# Design review: a nanobody against a Geovibrionaceae PAS fold-4 protein

## The starting interface

The starting design was a nanobody (VHH) that lay against its target, a PAS fold-4 domain-containing protein from Geovibrionaceae, mainly through CDR3 and one framework face. All structures and effects on binding described here were computed, and none was measured in a laboratory.

Target sequence: MENKNTKTEEQVLEAFHMMWDEYPSPVMLLSRRHDIITVNKAANTMGIPKGIKCHELTPGVSHAKYCRAAEALKTKTATRAVCKLETTEQVIDSYWIPVHEGGGYLLHFGNDITEYADDSLFA

Starting design: EVQLQASGGGLVQPGGSLRLSCAASGILLSELDTSWYRQAPGKQREVVATIAPDGDPDYQDSVEGRFTISRDMAKNTVYLQMNSLKPEDTAVYFCNAMNEEDPDEDYWGQGTQVTVSS

Predicted starting complex, target first:
């Protein structure tokens, strides 16, 4: 059932690029099915593709423990997880932010904080 | 082992119809989001139609009114009825089943080729 106050995909895409294209780190716009709908300039430069699901970027890695996307959609509240990537040893501070009145779209980004991480982040 | 087996692709003239089928084993589609995706050569993969666990369908604008997604839970199968086919519908079609709340439950079938050519 469509909510009359819900923004269209076109409106969400326009707002995403308006606000995030110049952000210096990768940012993705996700659907509720985790499809990468579009990416900002930084993500594009890094070669993050559109048209695949976000978890396909790290095949063979379990995402159930760390992914907070579904929780963000259900609660309509931003979620955060800090995780260590076992394949690269990177520590990533990740956010999932529901687009306000955005029909199930999520803003998703993660910042590499490996240089600043210590064991207290995982306690 | 979870398997999704897609079939029903083929060569058809513009204006024709095809019905794609995706039979699942090892999982029950009744509790999953089930979708058809397509990918044409040199293009990004895109979602075409989705049917939620509650049975509510959703369609890409370019196929709405021409394509119908449906399920037969007794056969654990999802279908895509494609009518009024156009050359732009030419692609490999894939079925997908996923648990929105668990990204590790994301299953894909092998593709089935649909070619619309006069």
């Amino acid at each position: 059932m469509e909510n009359k106050n819900t923004k269209t995909e076109e409106q969400v895409l326009e707002a995403f690029h308006m606000m995030w294209d110049e952000y210096p780190s990768p940012v993705m716009l996700l659907s509720r099915r985790h499809d990468i709908i579009t990416v900002n300039k930084a993500a594009n430069t890094m070669g993050i593709p559109k048209g695949i699901k976000c978890h396909e970027l790290t095949p063979g890695v379990s995402h159930a423990k760390y992914c907070r996307a579904a929780e963000a959609l259900k609660t309509k509240t931003a979620t955060r997880a800090v995780c260590k990537l076992e394949t690269t040893e990177q520590v990533i501070d990740s956010y999932w932010i529901p687009v306000h009145e955005g029909g199930g779209y999520l803003l998703h980004f993660g910042n590499d904080i490996t240089e600043y991480a210590d064991d207290s982040l995982f306690a | 082992e979870v398997q999704l087996q897609a079939s029903g692709g083929g060569l058809v003239q513009p204006g024709g119809s095809l019905r794609l089928s995706c039979a699942a084993s090892g999982i029950l589609l009744s509790e999953l989001d089930t979708s058809w995706y397509r990918q044409a050569p040199g293009k990004q993969r895109e979602v075409v139609a989705t049917i939620a666990p509650d049975g509510d369908p959703d369609y890409q604008d370019s196929v709405e009114g021409r394509f119908t997604i449906s399920r037969d839970m007794a056969k654990n199968t999802v279908y895509l009825q494609m009518n009024s086919l156009k050359p732009e519908d030419t692609a490999v079609y894939f079925c997908n089943a996923m648990n929105e709340e668990d990204p590790d439950e994301d299953y894909w079938g092998q593709g089935t080729q649909v070619t619309v050519s006069s």

Residues are numbered sequentially along each chain, without an antibody numbering scheme. In the binder's framework, Y37 hydrogen-bonded to target D35, R45 formed a salt bridge with target E56, and Q44 and V47 rested against target K50 and R33, respectively. Binder D33 in CDR1 and E100 in CDR3 each paired with target R32.

Elsewhere in CDR3, M98 lay against target R33 and K53, and P103 sat among target H34, H55, H63 and C67. Binder D104 hydrogen-bonded to the target loop from S62 to A64, while binder D106 engaged target K53 and H55.

## CDR3 and the neighboring contacts at target R33

The substitution M98F, in CDR3, was computed to be favorable against the starting design. The phenylalanine kept methionine's contacts with target R33 and K53 and also reached H34, suggesting that a flat ring filled this surface better. Binder Y37 and T50 gained hydrogen bonds to target K53 and R33, respectively, although the salt bridges to target R32 and the bond from binder N96 to target K53 disappeared. This design became the current lead.

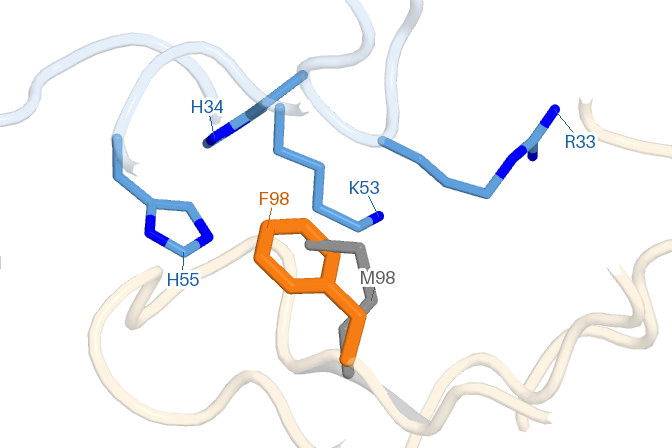
M98F beside target R33, H34, K53 and H55, with the old side chain in gray, the new one in orange and target residues in blue. Only one of the repeated predictions is pictured each time, with dashes for its possible hydrogen bonds; the description keeps to bonds found in a majority of the models.

D58S+D104N was far inferior to the current lead by the score. In CDR2, serine gave up the salt bridge that D58 had made with target R33. In CDR3, asparagine kept a hydrogen bond to the backbone of target H63 but lost those to S62 and the A64 backbone. Each substitution removed a negative charge, and their effects could not be separated.

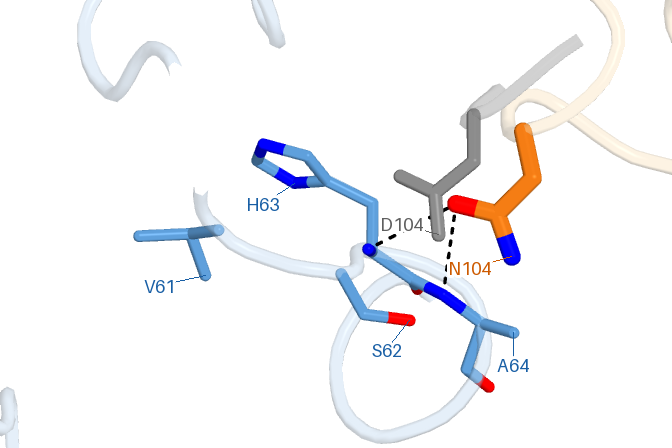
D104N beside target V61, S62, H63 and A64.

Enlarging the CDR3 ring with F98W was computed to be unfavorable. Tryptophan touched the same target residues as phenylalanine: R33, H34 and K53. Meanwhile, binder D104 lost its bonds to target S62 and A64 and gained contact with H63. The extra bulk may have nudged CDR3 without finding a new partner of its own.

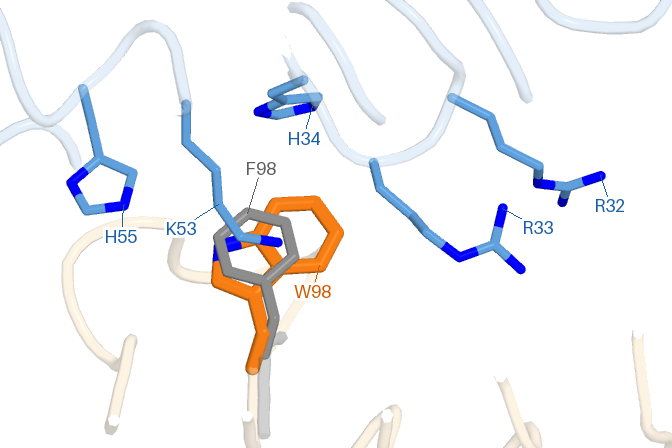
F98W among target R32, R33, H34, K53 and H55.

N96Q+D106Y, both in CDR3, came out far inferior by the score. Binder N96 had only grazed target K53, whereas D106 had lain against target K53 and H55 and hydrogen-bonded to the latter. The new design could not be placed reliably on the target, so its contacts offered no explanation.

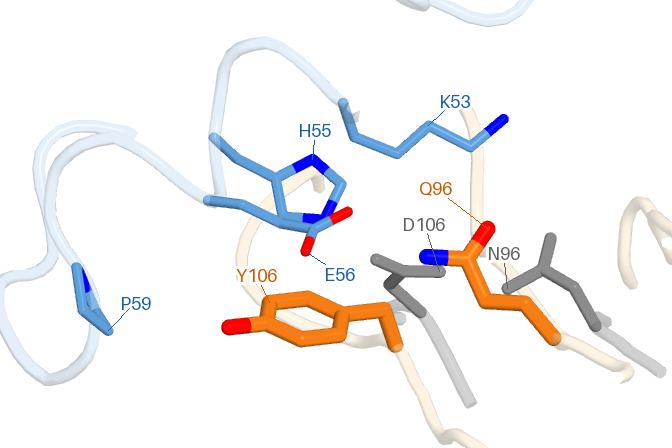
N96Q+D106Y with target K53, H55, E56 and P59.

S35W+T50E, in CDR1 and CDR2, was computed to be strongly unfavorable. Binder S35 had been at the fringe of target R33, and T50 had hydrogen-bonded to that arginine. No dependable binding arrangement emerged. Crowding by tryptophan was one possible cause, but the glutamate could also have been responsible.

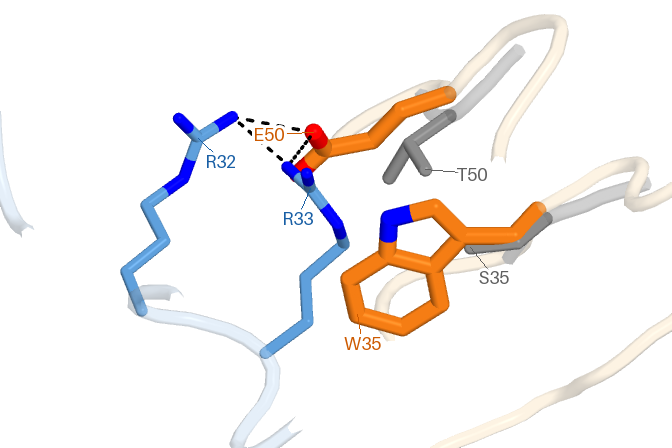
S35W+T50E near target R32 and R33.

## The target loop around H63 and the surface around H34

By the score, D58W+D104N was far inferior to the current lead. Tryptophan made no lasting contact in place of the salt bridge to target R33. Asparagine bonded to the backbone of target V61 and H63 and still touched S62, but lacked aspartate's bonds to S62 and A64. A neutral amide may suit this loop less well than a carboxylate, though D104N again came with a second change.

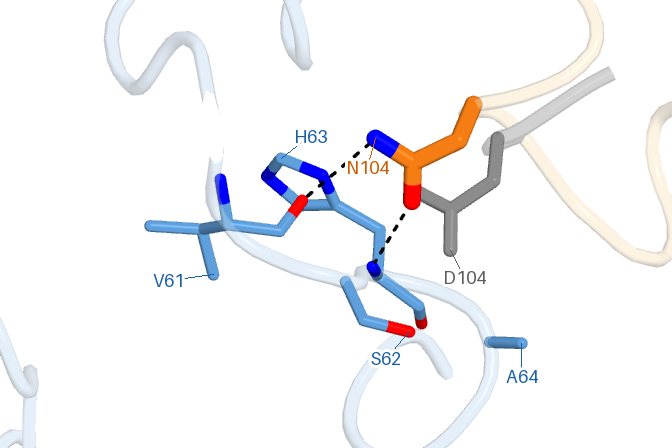
D104N against the target loop from V61 to A64.

P103H, in CDR3, was computed to be highly unfavorable on its own. Proline had nestled among target H34, H55, H63 and C67, and with histidine the model found no trustworthy placement. Proline is compact and restrains the backbone, so both its fit and its shaping of the loop may have mattered.

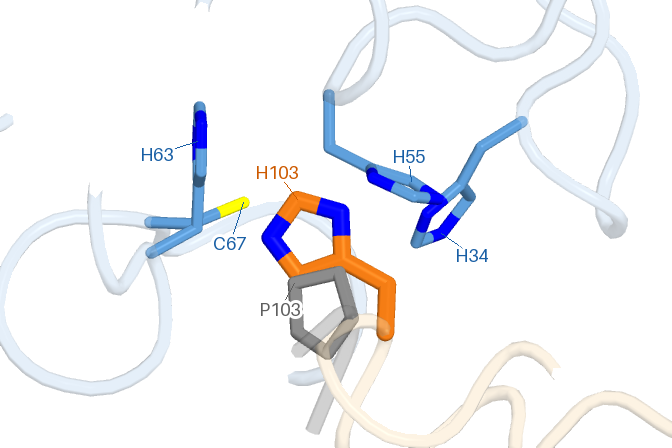
P103H among target H34, H55, H63 and C67.

F98Y+E100L, both in CDR3, was superior by the score. Tyrosine, which adds a hydroxyl to the ring, hydrogen-bonded to target H34 and lay against H34, K53 and H55. Leucine, like the glutamate before it, only brushed the target. Target K53 regained its hydrogen bond with binder N96 and its salt bridge with D106, while the bonds gained earlier by binder Y37 and T50 were lost. The tyrosine's bond was a plausible contributor, but neither substitution was isolated. Both were carried into the current lead.

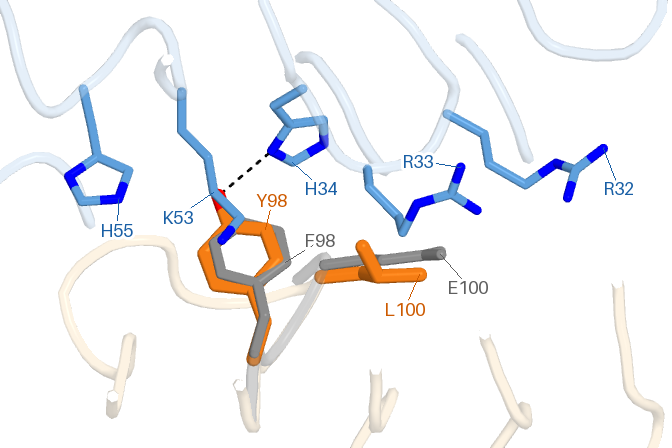
F98Y+E100L with target R32, R33, H34, K53 and H55.

The pairing S35T+L100F was computed to be strongly unfavorable. Binder position 35 stayed marginal to target R33, and phenylalanine at 100 merely skimmed target R32, H34 and A70. Binder Y37 even recovered its bond to target K53. The contacts did not account for so large a decline.

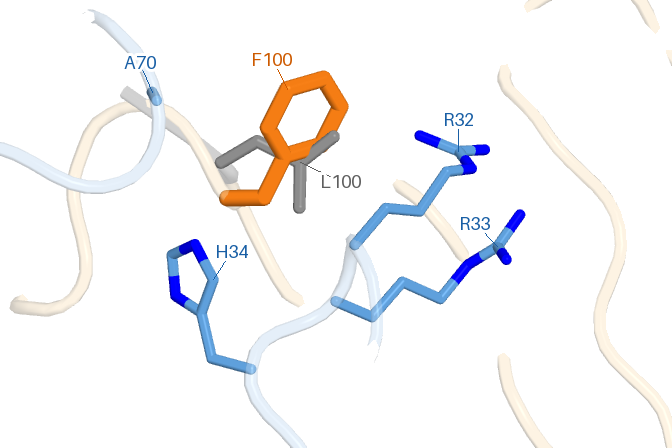
L100F near target R32, R33, H34 and A70.

Y98H+D104S proved far inferior by the score. It replaced the tyrosine bonded to target H34 together with the aspartate that held the target's S62 to A64 loop. The resulting complex was too uncertain to show what either new side chain did.

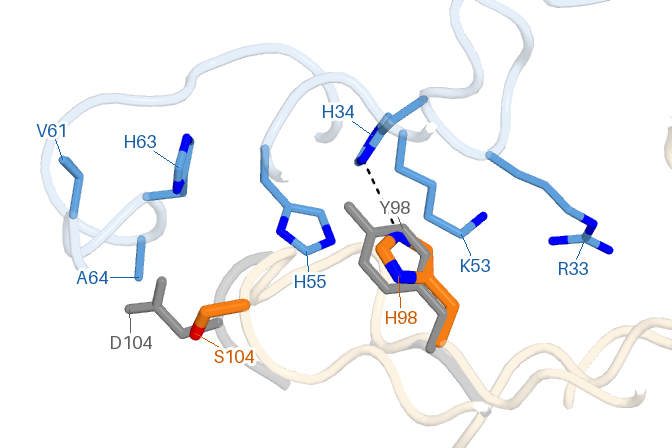
Y98H+D104S with target R33, H34, K53, H55, V61, H63 and A64.

## The target's arginine pair and the CDR3 contacts

D58E+D102N was computed to be favorable. In the current lead, binder D58 had no persistent target contact, whereas glutamate formed salt bridges with target R32 and R33. Its extra methylene probably brought the charge within reach of the arginines. In CDR3, N102 settled against target A64, which aspartate had scarcely reached. The credit could not be divided, and the design with both substitutions became the current lead.

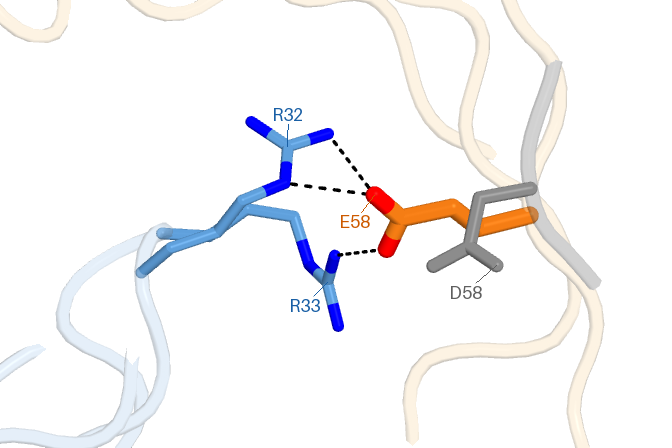
D58E beside target R32 and R33.

Against that lead, Y98N+D104S was far inferior by the score. Asparagine retained only glancing contact with target H34 and K53, and serine made none of aspartate's hydrogen bonds to the target's S62 to A64 loop. Binder D33 and L100 also came away from target R33. The smaller side chains apparently left both CDR3 sites poorly engaged.

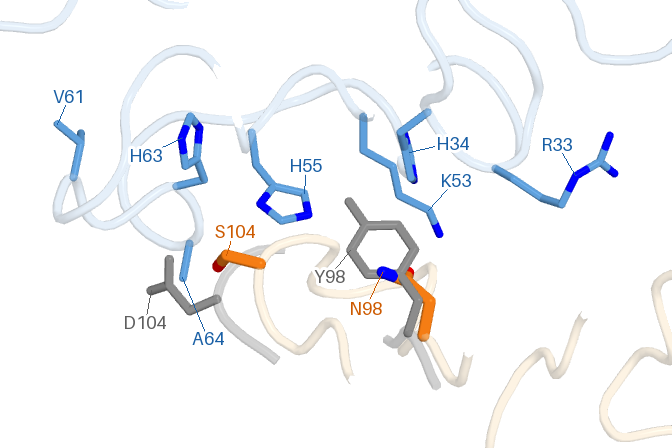
Y98N+D104S with target R33, H34, K53, H55, V61, H63 and A64.

The computed effect of Y98L+D106S was unfavorable. Leucine leaned on target R33 in place of H34, K53 and H55. Serine preserved the hydrogen bond to target H55 but lost the salt bridge to K53, which also lost its bond from binder N96. Removing the negative charge near target E56 apparently did not make up for these losses.

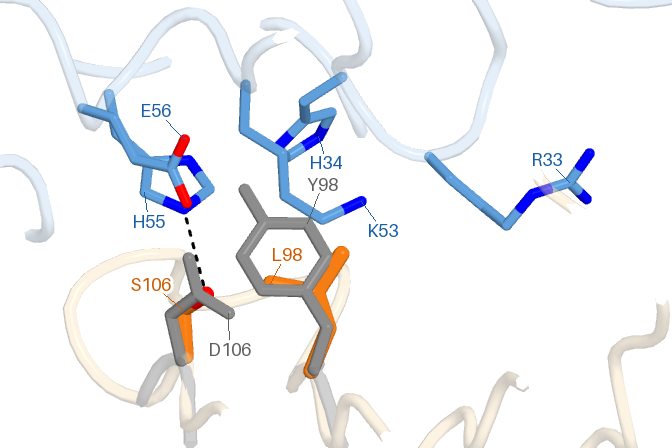
Y98L+D106S with target R33, H34, K53, H55 and E56.

D104S alone was inferior by the score. Serine had no stable contact where aspartate had bonded to target S62 and the backbone of H63 and A64. The nanobody shifted, separating binder Y37 from target D35 and pairing binder D56 and E64 with target K76 and K4, respectively. This suggested that the aspartate helped to position the whole binder.

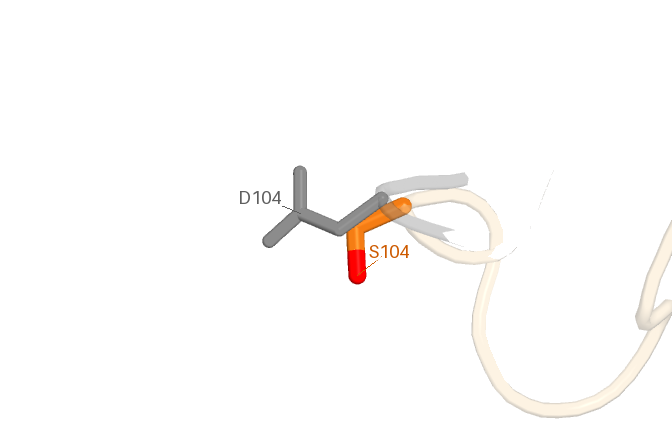
D104S, with the old binder laid onto the new pose and no target residue near enough to be drawn.

The single substitution Y98V was computed to be strongly unfavorable. Valine hardly reached target K53 and reproduced neither the hydrogen bond to H34 nor the ring's broad contact. Binder D106 also lost its close packing against target K53. A short, branched side chain seemed unable to span this surface.

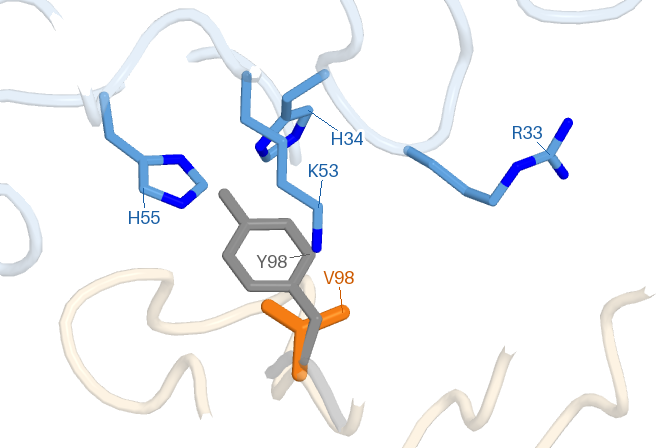
Y98V among target R33, H34, K53 and H55.

## CDR2 position 58 and the middle of CDR3

E58Y+L100I was inferior to the current lead by the score. Tyrosine exchanged the salt bridges with target R32 and R33 for packing against target R32, G103 and G104. Where leucine had touched target R33, isoleucine met A70 and L73 and bonded through its backbone to target H34. The nanobody sat in a different pose, so these were not simple additions to the existing interface.

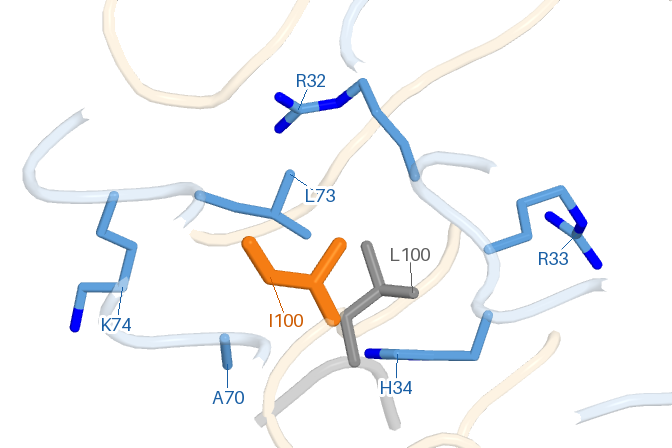
L100I with target R32, R33, H34, A70, L73 and K74.

E58Y+D104E was computed to be unfavorable. Tyrosine again lay against target R32, G103 and G104, this time hydrogen-bonding to R32. Glutamate at binder position 104 kept the charge but lost hold of the target loop, hinting that length mattered there. The binder shifted, with its D54 and D56 pairing with target K76 and its Y37 leaving target D35. Either substitution could have driven the move.

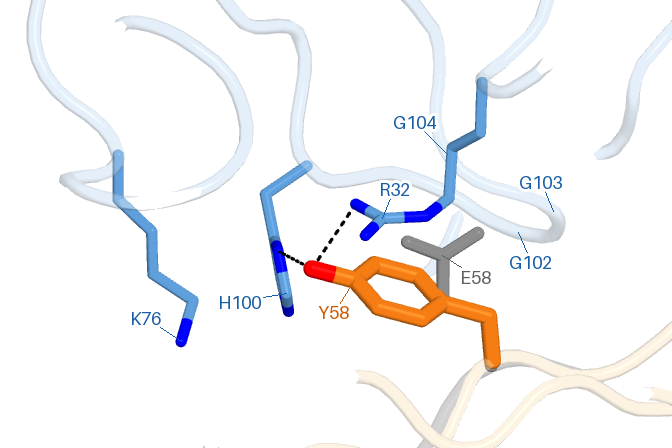
E58Y near target R32, K76, G103 and G104, with the old binder laid onto the new pose.

L100F+P103Q was far inferior by the score. Phenylalanine rested on target A70 in place of R33, while glutamine kept proline's contacts with target H55 and C67 but exchanged H63 for H34. Losing proline's rigidity may have hurt, although L100F had also appeared in an earlier, strongly unfavorable design.

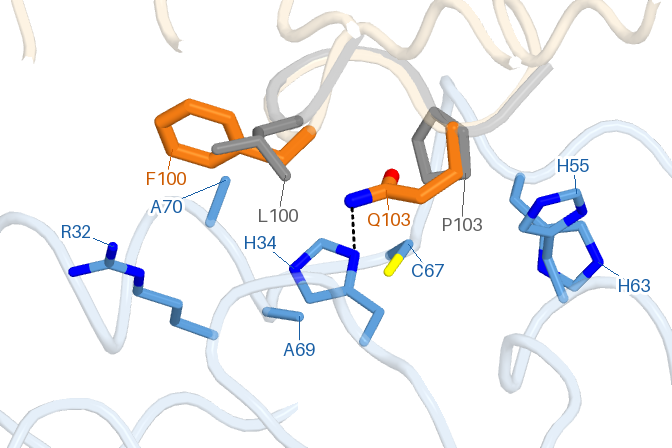
L100F+P103Q with target R32, H34, H55, H63, C67 and A70.

## The whole interface

The best design overall carried D58E+M98Y+E100L+D102N relative to the start. It was far superior to the starting design by the score, and its interface was predicted with moderate confidence.

Final design: EVQLQASGGGLVQPGGSLRLSCAASGILLSELDTSWYRQAPGKQREVVATIAPDGDPEYQDSVEGRFTISRDMAKNTVYLQMNSLKPEDTAVYFCNAYNLENPDEDYWGQGTQVTVSS

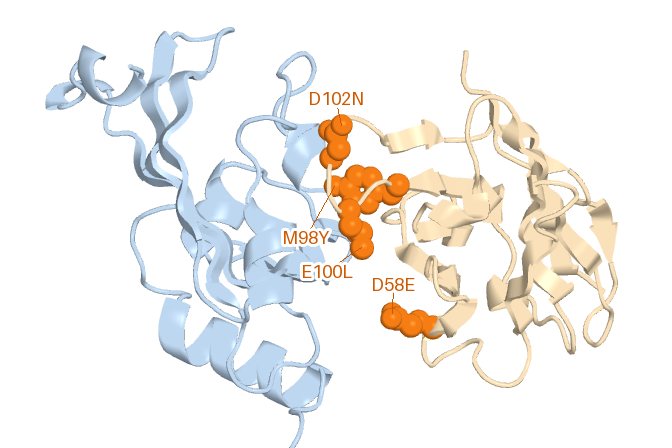
The final complex, with the target in pale blue, the binder in pale orange and the side chains that differ from the start as orange spheres.

The predictions favored an interface carried by binder positions 98, 103 and 104, each supported by a single-substitution comparison. Position 98 did best with a six-membered aromatic ring against target H34 and K53: phenylalanine surpassed methionine and tryptophan, and tyrosine far surpassed valine. Position 103 favored proline beside target H55, H63 and C67. Position 104 favored aspartate, whose short carboxylate side chain appeared well suited to accepting hydrogen bonds from the target's S62 to A64 loop.

Evidence elsewhere came from paired substitutions and was less certain. It favored glutamate at binder position 58 facing target R32 and R33, aspartate at 106 facing target K53 and H55, and binder L100 and N102 against target R33 and A64, respectively. The framework contacts from Y37, Q44, R45 and V47 were present at both start and finish, but those residues were never varied.

The predictions argued against small side chains or tryptophan at binder position 98, and against replacing P103 or D104, even with close relatives of aspartate. Designs that enlarged binder S35, put phenylalanine at 100 or removed the charge at 58 also fared worse, though always alongside another substitution.